Substitutions in a minibinder against a Mesorhizobium RiboL-PSP-HEPN domain-containing protein

The target is a RiboL-PSP-HEPN domain-containing protein from Mesorhizobium.

Target sequence: MARISEDASLATLARADPTRILYNALVPFAVASLEGFFSKAFYILIRYSDRAQAHLRTQERKIEFQDAVALAKGTKTVEEIVTSWYSFQNISSIQKAYSEWLGIDFRKILRSVENRKGKAKDLDETLANMIAFRHRVIHELELDFDFRHADISDTMRDAQRIIEAFVVHLEEHHGKIIRDETAMALEG

Starting binder sequence: SNNESMKKQLTFKKKSKKTLFALGQKLADDVEAAGGDVEKQLEKLQEFLEGVEQNRKDREEFEAEN

Predicted structure:
């Protein structure tokens, strides 16, 4: 793959082949959207989890002065502060947050998924590849000129599969977090 | 109840992100259909950015109500 000089080429390339730039940029968009989902889902889950609230009472971690002021003013919650302790920009940090606070094995969920035809799909590897791609595009300006419309369609579909796999797993195996606990349906 | 409130919030966040992925897919489709017409591609990029901004506003409205 030809590399393009950072100094001369990004603006020039955008004028010459903006389609390739846009396709490459859509992967960072998808990754950022996934990371935002897992950060916000973590925040929501720890607010409502008895396990997480009990874990909070055992914490000895110091709070920065500006966070203490925000708590006193009511402009942040404790759960927002806990969420800020973790990077949601890499799988290992996401795994650590979910494991420590919720007992949820994030990477196992992503490895356990099968598609509609029963074939295994390793969404953990898929997400890792998307994150690596984002790093190359954003931090190294290393574009993949073989990346096409079909690859973006796969990316958006896989991003949706990742969120769906996570939510479905929560509903199936951690019932009080997601599932409605209302009375049993009775058959007449 | 707490479970109902949690489910409502997670359902909204899932739907919100599905909308973002649909916007990304639509941009890719529109750019492909533009066939190298840069002015058309820029128009579709602007529509994409407006959709993303509307998604952000919808999220803020939801969070203010919940």
């Amino acid at each position: 793959m030809a590399r393009i000089s950072e100094d001369a080429s990004l603006a020039t390339l955008a004028r010459a082949d903006p389609t390739r730039i846009l396709y490459n940029a859509l992967v960072p968009f998808a990754v950022a959207s996934l990371e935002g989902f897992f950060s916000k889902a973590f925040y929501i889950l720890i607010r409502y989890s008895d396990r997480a609230q009990a874990h909070l009472r055992t914490q000895e971690r110091k709070i920065e002065f500006q966070d203490a002021v925000a708590l006193a003013k009511g402009t942040k919650t404790v759960e927002e502060i806990v969420t800020s302790w973790y990077s949601f920009q890499n799988i290992s940090s996401i795994q650590k947050a979910y494991s420590e606070w919720l007992g949820i094995d994030f990477r196992k969920i992503l490895r356990s998924v099968e598609n509609r035809k029963g074939k295994a799909k390793d969404l953990d590897e898929t997400l890792a590849n998307m994150i690596a791609f984002r790093h190359r595009v954003i931090h190294e300006l290393e574009l993949d000129f073989d990346f096409r419309h079909a690859d973006i369609s796969d990316t958006m579909r896989d991003a949706q599969r990742i969120i769906e796999a996570f939510v479905v797993h929560l509903e199936e195996h951690h019932g009080k977090i997601i599932r409605d606990e209302t009375a049993m349906a009775l058959e007449g | 109840s707490n479970n109902e409130s949690m489910k409502k919030q997670l359902t909204f966040k899932k739907k919100s992100k599905k909308t973002l992925f649909a916007l990304g897919q639509k941009l890719a489709d529109d750019v492909e259909a533009a066939g190298g017409d840069v002015e058309k591609q820029l128009e579709k990029l602007q529509e994409f950015l407006e959709g993303v901004e509307q998604n952000r506003k919808d999220r803020e409205e939801f969070e203010a109500e919940n």

All structures and binding outcomes described here are computed predictions, not measurements.

1. F21M replaces Phe21 in the binder's first helix, which rests against target Ala30, Ser33, Leu34, Met156, Ala159, Gln160 and Ile163. The modelled complex is looser than with the parent sequence, the best design so far, and the substitution is dropped. Met21 no longer contacts Ala30, Ser33 or Met156, suggesting that a flexible, unbranched chain fits this largely nonpolar site poorly.

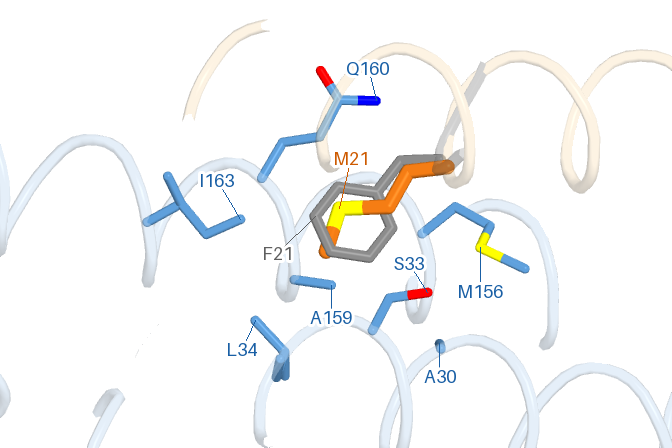
F21M near target Ser33, Leu34, Met156 and Ile163, with the old side chain gray, the new one orange and target residues blue. Here and below, any dashes link polar atoms that lie close in one sampled model; the text follows the consensus of the predictions, so the two can differ.

2. Q25E changes a first-helix glutamine that touches and hydrogen-bonds to target Ser153. The candidate is predicted to bind more weakly than the parent sequence and is set aside. Glu25 gains contact with target Met156 and a salt bridge to target Arg157, but loses the Ser153 hydrogen bond. The neutral amide's bond may be worth more than the new charge pair.

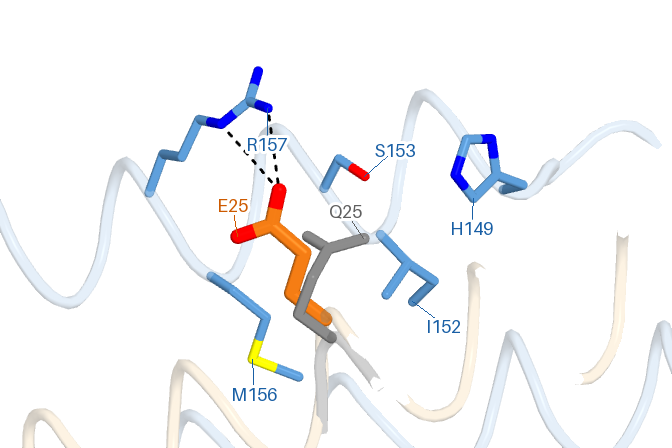
Q25E beside target Ser153, Met156 and Arg157.

3. K17Q alters a first-helix lysine lying against target Ser33, Phe37 and Ile163. This candidate is a comparable predicted hit to the parent sequence, which stays unchanged. Gln17 still meets Phe37 and Ile163 and hydrogen-bonds to the Ser33 backbone, so the positive charge appears dispensable.

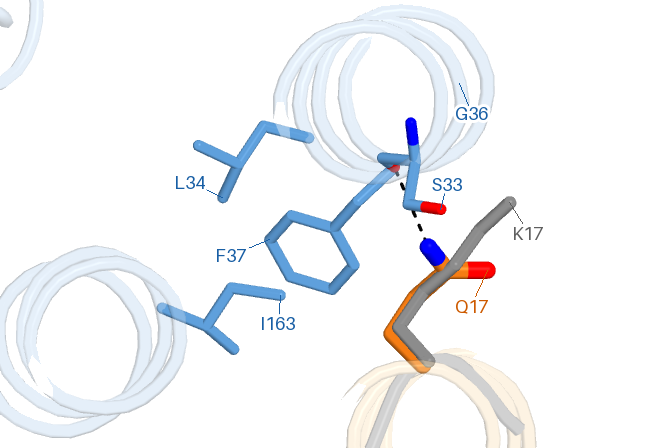
K17Q with target Ser33, Phe37 and Ile163.

4. F21I returns to binder Phe21, which spans the site from target Ala30 and Leu34 to Met156 and Ile163. The complex is predicted to be tighter than with the parent sequence, and F21I is carried forward. Ile21 contacts only target Ser33, Met156, Ala159 and Gln160, while binder Lys18 newly engages Gln160 through packing and a backbone hydrogen bond. A compact, branched side chain may seat the helix better than phenylalanine or methionine does.

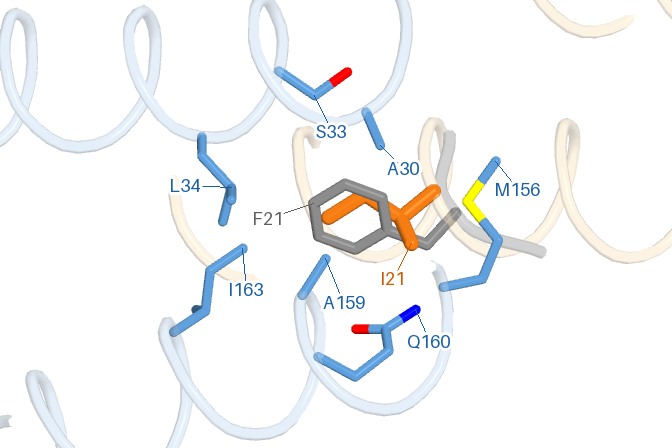
F21I among target Ser33, Met156, Ala159 and Gln160.

5. E61K reverses the charge of a glutamate in the binder's second helix that has no lasting contact with the target. Candidate and parent sequence are expected to bind about equally, so Glu61 remains. Lys61 also stays clear of the target, which probably explains the indifference.

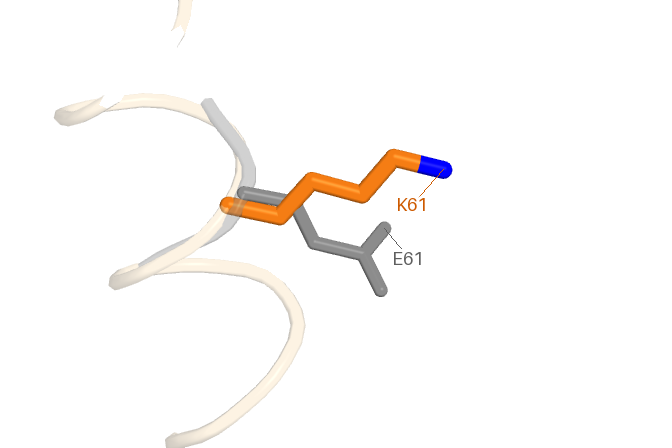
E61K, with no target residue close enough to be drawn.

6. E32F replaces a first-helix glutamate that hydrogen-bonds to target Tyr23 and leans on target His149. The candidate is a far weaker predicted hit than the parent sequence and is discarded. Its placement on the target is too uncertain to assign contacts. A phenyl ring cannot reproduce the carboxylate's hydrogen bonding, and its bulk may also be hard to accommodate.

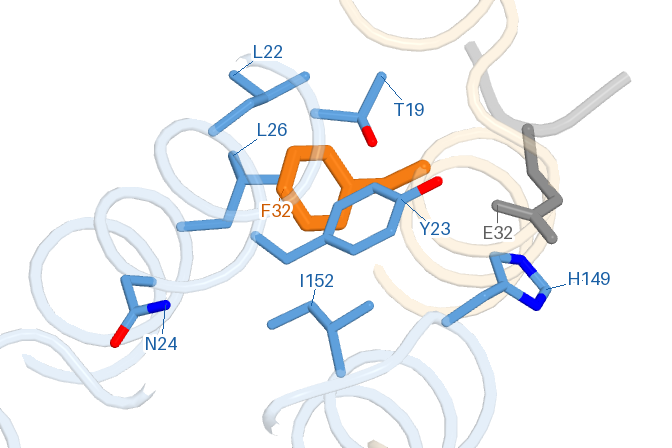
E32F laid onto the parent's pose, near target Tyr23 and His149.

7. Q9N shortens a first-helix glutamine that touches target Ile44 and hydrogen-bonds to target Tyr48. The modelled complex is about as tight as with the parent sequence, and Gln9 is retained. Asn9 keeps the Ile44 contact, but both it and binder Ser5 lack hydrogen bonds to Tyr48. Those bonds seem to contribute little.

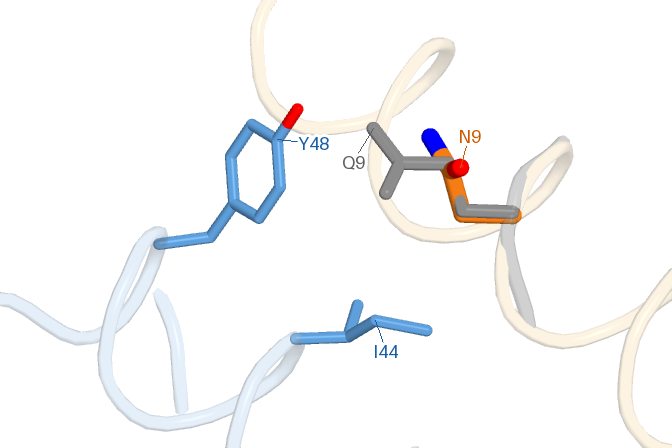
Q9N next to target Ile44 and Tyr48.

8. N2D places a negative charge at the start of the binder's first helix, where Asn2 rests on target Tyr48. The candidate is predicted to bind more tightly and becomes the parent sequence, now F21I+N2D. Asp2 preserves the Tyr48 contact and adds a salt bridge to target Arg179. The likely benefit is a complementary charge gained with almost no change in shape.

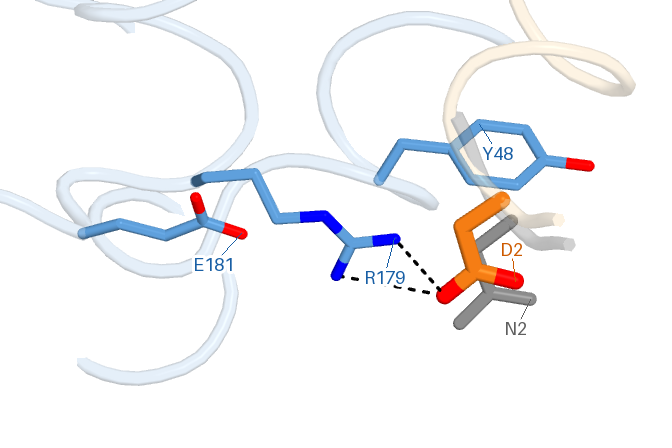
N2D with target Tyr48, Arg179 and Glu181.

9. F48Y adds a hydroxyl to Phe48 in the binder's second helix, which sits against target Phe29. The candidate is a weaker predicted hit than the parent sequence and is not kept. Tyr48 of the binder only grazes target Leu26 and Phe29, and binder Leu20 and Val52 lose their hold on Phe29. The polar group probably disturbs a closely fitted hydrophobic cluster.

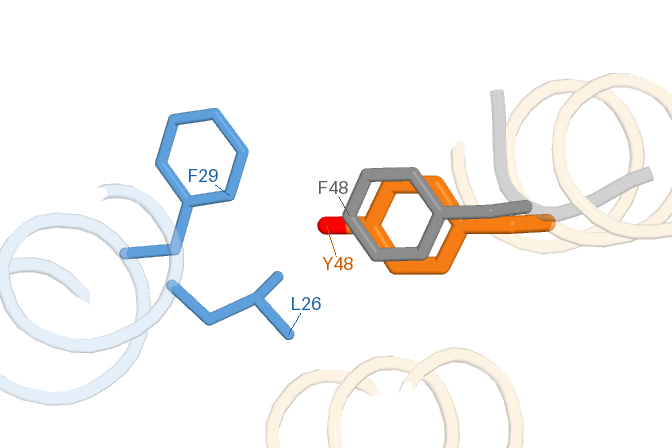
F48Y facing target Leu26 and Phe29.

10. K18L replaces a first-helix lysine that contacts target Gln160 and Ile163, makes a backbone hydrogen bond with Gln160 and pairs with target Glu164. The predicted complex is about as tight as with the parent sequence, so Lys18 stays. Leu18 still covers Gln160 and Ile163, but the hydrogen bond disappears, as do the salt bridges from binder positions 14 and 18 to Glu164. Nonpolar packing may make up for these losses.

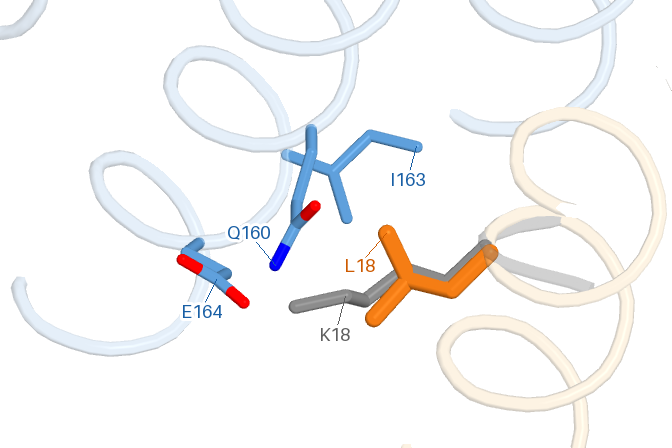
K18L alongside target Gln160, Ile163 and Glu164.

11. L27R exchanges a first-helix leucine resting on target Leu22 for a long, charged residue. Predicted binding is much weaker than for the parent sequence, and the substitution is rejected. Arg27 lies against target Leu26 instead, and the binder shifts, losing the contact of its Lys13 with target Phe37 and the backbone hydrogen bond from its Ala28 to target Tyr23. This leucine-lined surface probably offers nothing to offset the charge.

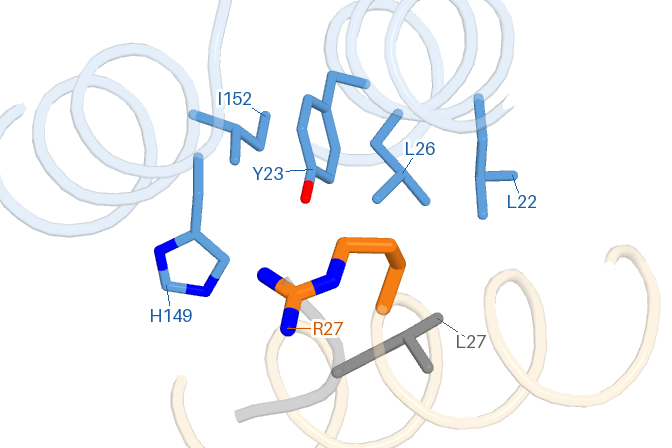
L27R near target Leu22, Tyr23 and Leu26.

12. G24N adds a side chain in the binder's first helix, where Gly24 only brushes target Leu26, Phe29 and Met156. The candidate is a much weaker predicted hit than the parent sequence, and Gly24 is retained. Asn24 presses against those same residues and hydrogen-bonds to the Leu26 backbone, while binder Val52 loses target Phe29. Despite the added contacts, the side chain probably crowds a point where the helix must approach closely.

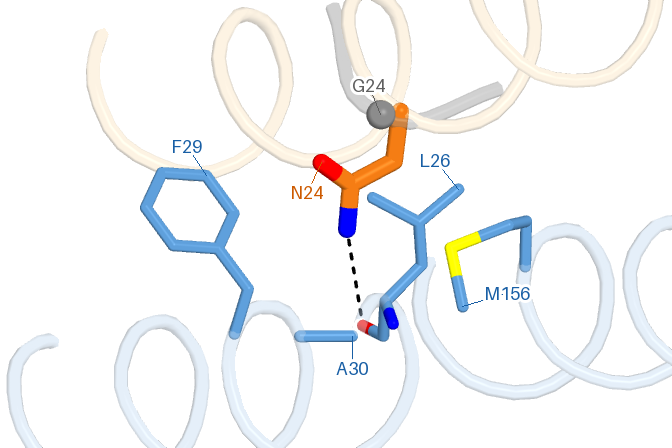
G24N against target Leu26, Phe29 and Met156.

13. F48V substitutes a smaller hydrophobic residue for binder Phe48, whose ring meets target Phe29. The complex is predicted to be far looser than with the parent sequence, which is kept. Val48 makes no persistent target contact, and binder Val52 also parts from Phe29. Together with F48Y, this suggests that the site needs both the reach and the nonpolar character of phenylalanine.

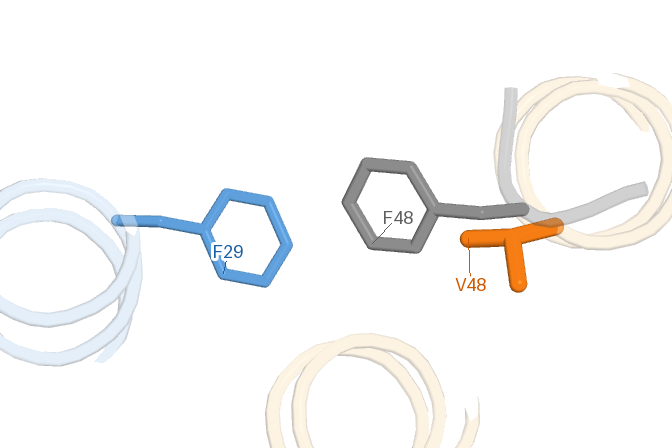
F48V opposite target Phe29.

14. Q25Y puts an aromatic ring in place of binder Gln25, which hydrogen-bonds to target Ser153 and touches it and Met156. The candidate is expected to bind far more weakly than the parent sequence and is dropped. Tyr25 keeps the packing but not the hydrogen bond, and binder Lys18 stops packing against target Gln160. Losing the Ser153 bond is a plausible cause shared with Q25E, perhaps compounded here by bulk.

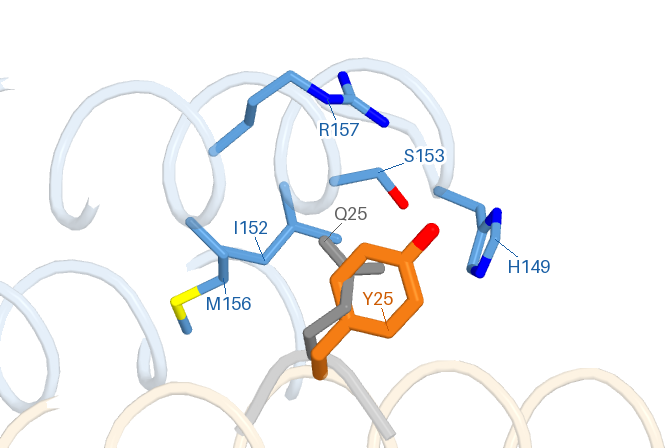
Q25Y beside target Ser153, Met156 and Arg157.

15. G24R introduces a large, charged side chain at binder Gly24, which lightly touches target Leu26, Phe29 and Met156. The candidate is a far weaker predicted hit than the parent sequence and is not adopted. No reliable bound arrangement emerges. As with asparagine, lack of room is the likely explanation.

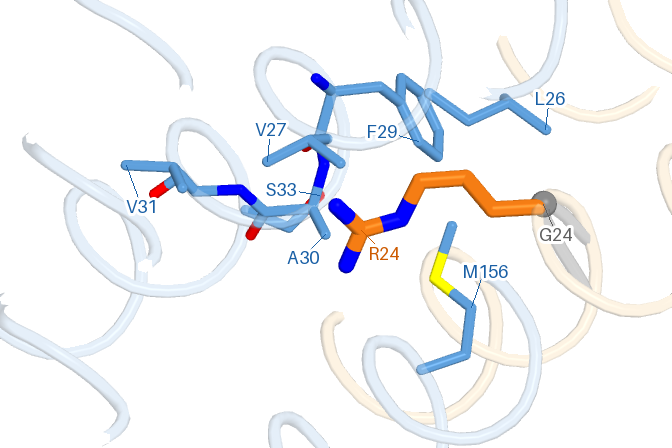
G24R laid onto the parent's pose, near target Leu26, Phe29, Ala30 and Met156.

The best design overall is F21I+N2D, which has a confidently modelled interface and is predicted to bind far better than the starting binder.

Final binder sequence: SDNESMKKQLTFKKKSKKTLIALGQKLADDVEAAGGDVEKQLEKLQEFLEGVEQNRKDREEFEAEN

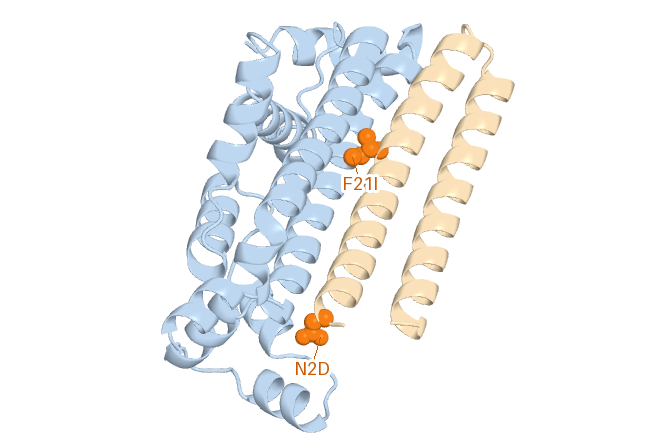
The final complex, with the target pale blue, the binder pale orange and the side chains from F21I+N2D as orange spheres.

Against this target, the predictions favor a long first helix that fits closely along a largely nonpolar surface, supported by the second helix at target Phe29. The preferred binder has compact, branched Ile21 near target Met156 and Ala159, Gly24 at the close approach to target Leu26, Leu27 on target Leu22, and Phe48 joining Leu20 and Val52 around target Phe29. Its favored polar residues are Gln25 for target Ser153, Glu32 for target Tyr23 and Asp2 for target Arg179. Binder positions 9, 17, 18 and 61 tolerate the substitutions tried.

The predictions argue against methionine at binder position 21, bulk at 24, positive charge at 27, a hydroxyl or a shorter side chain at 48, and replacements that forfeit the hydrogen bonds at 25 and 32. Extra contacts alone do not ensure tighter predicted binding, and the new salt bridge that helps is the one that leaves the existing interactions intact.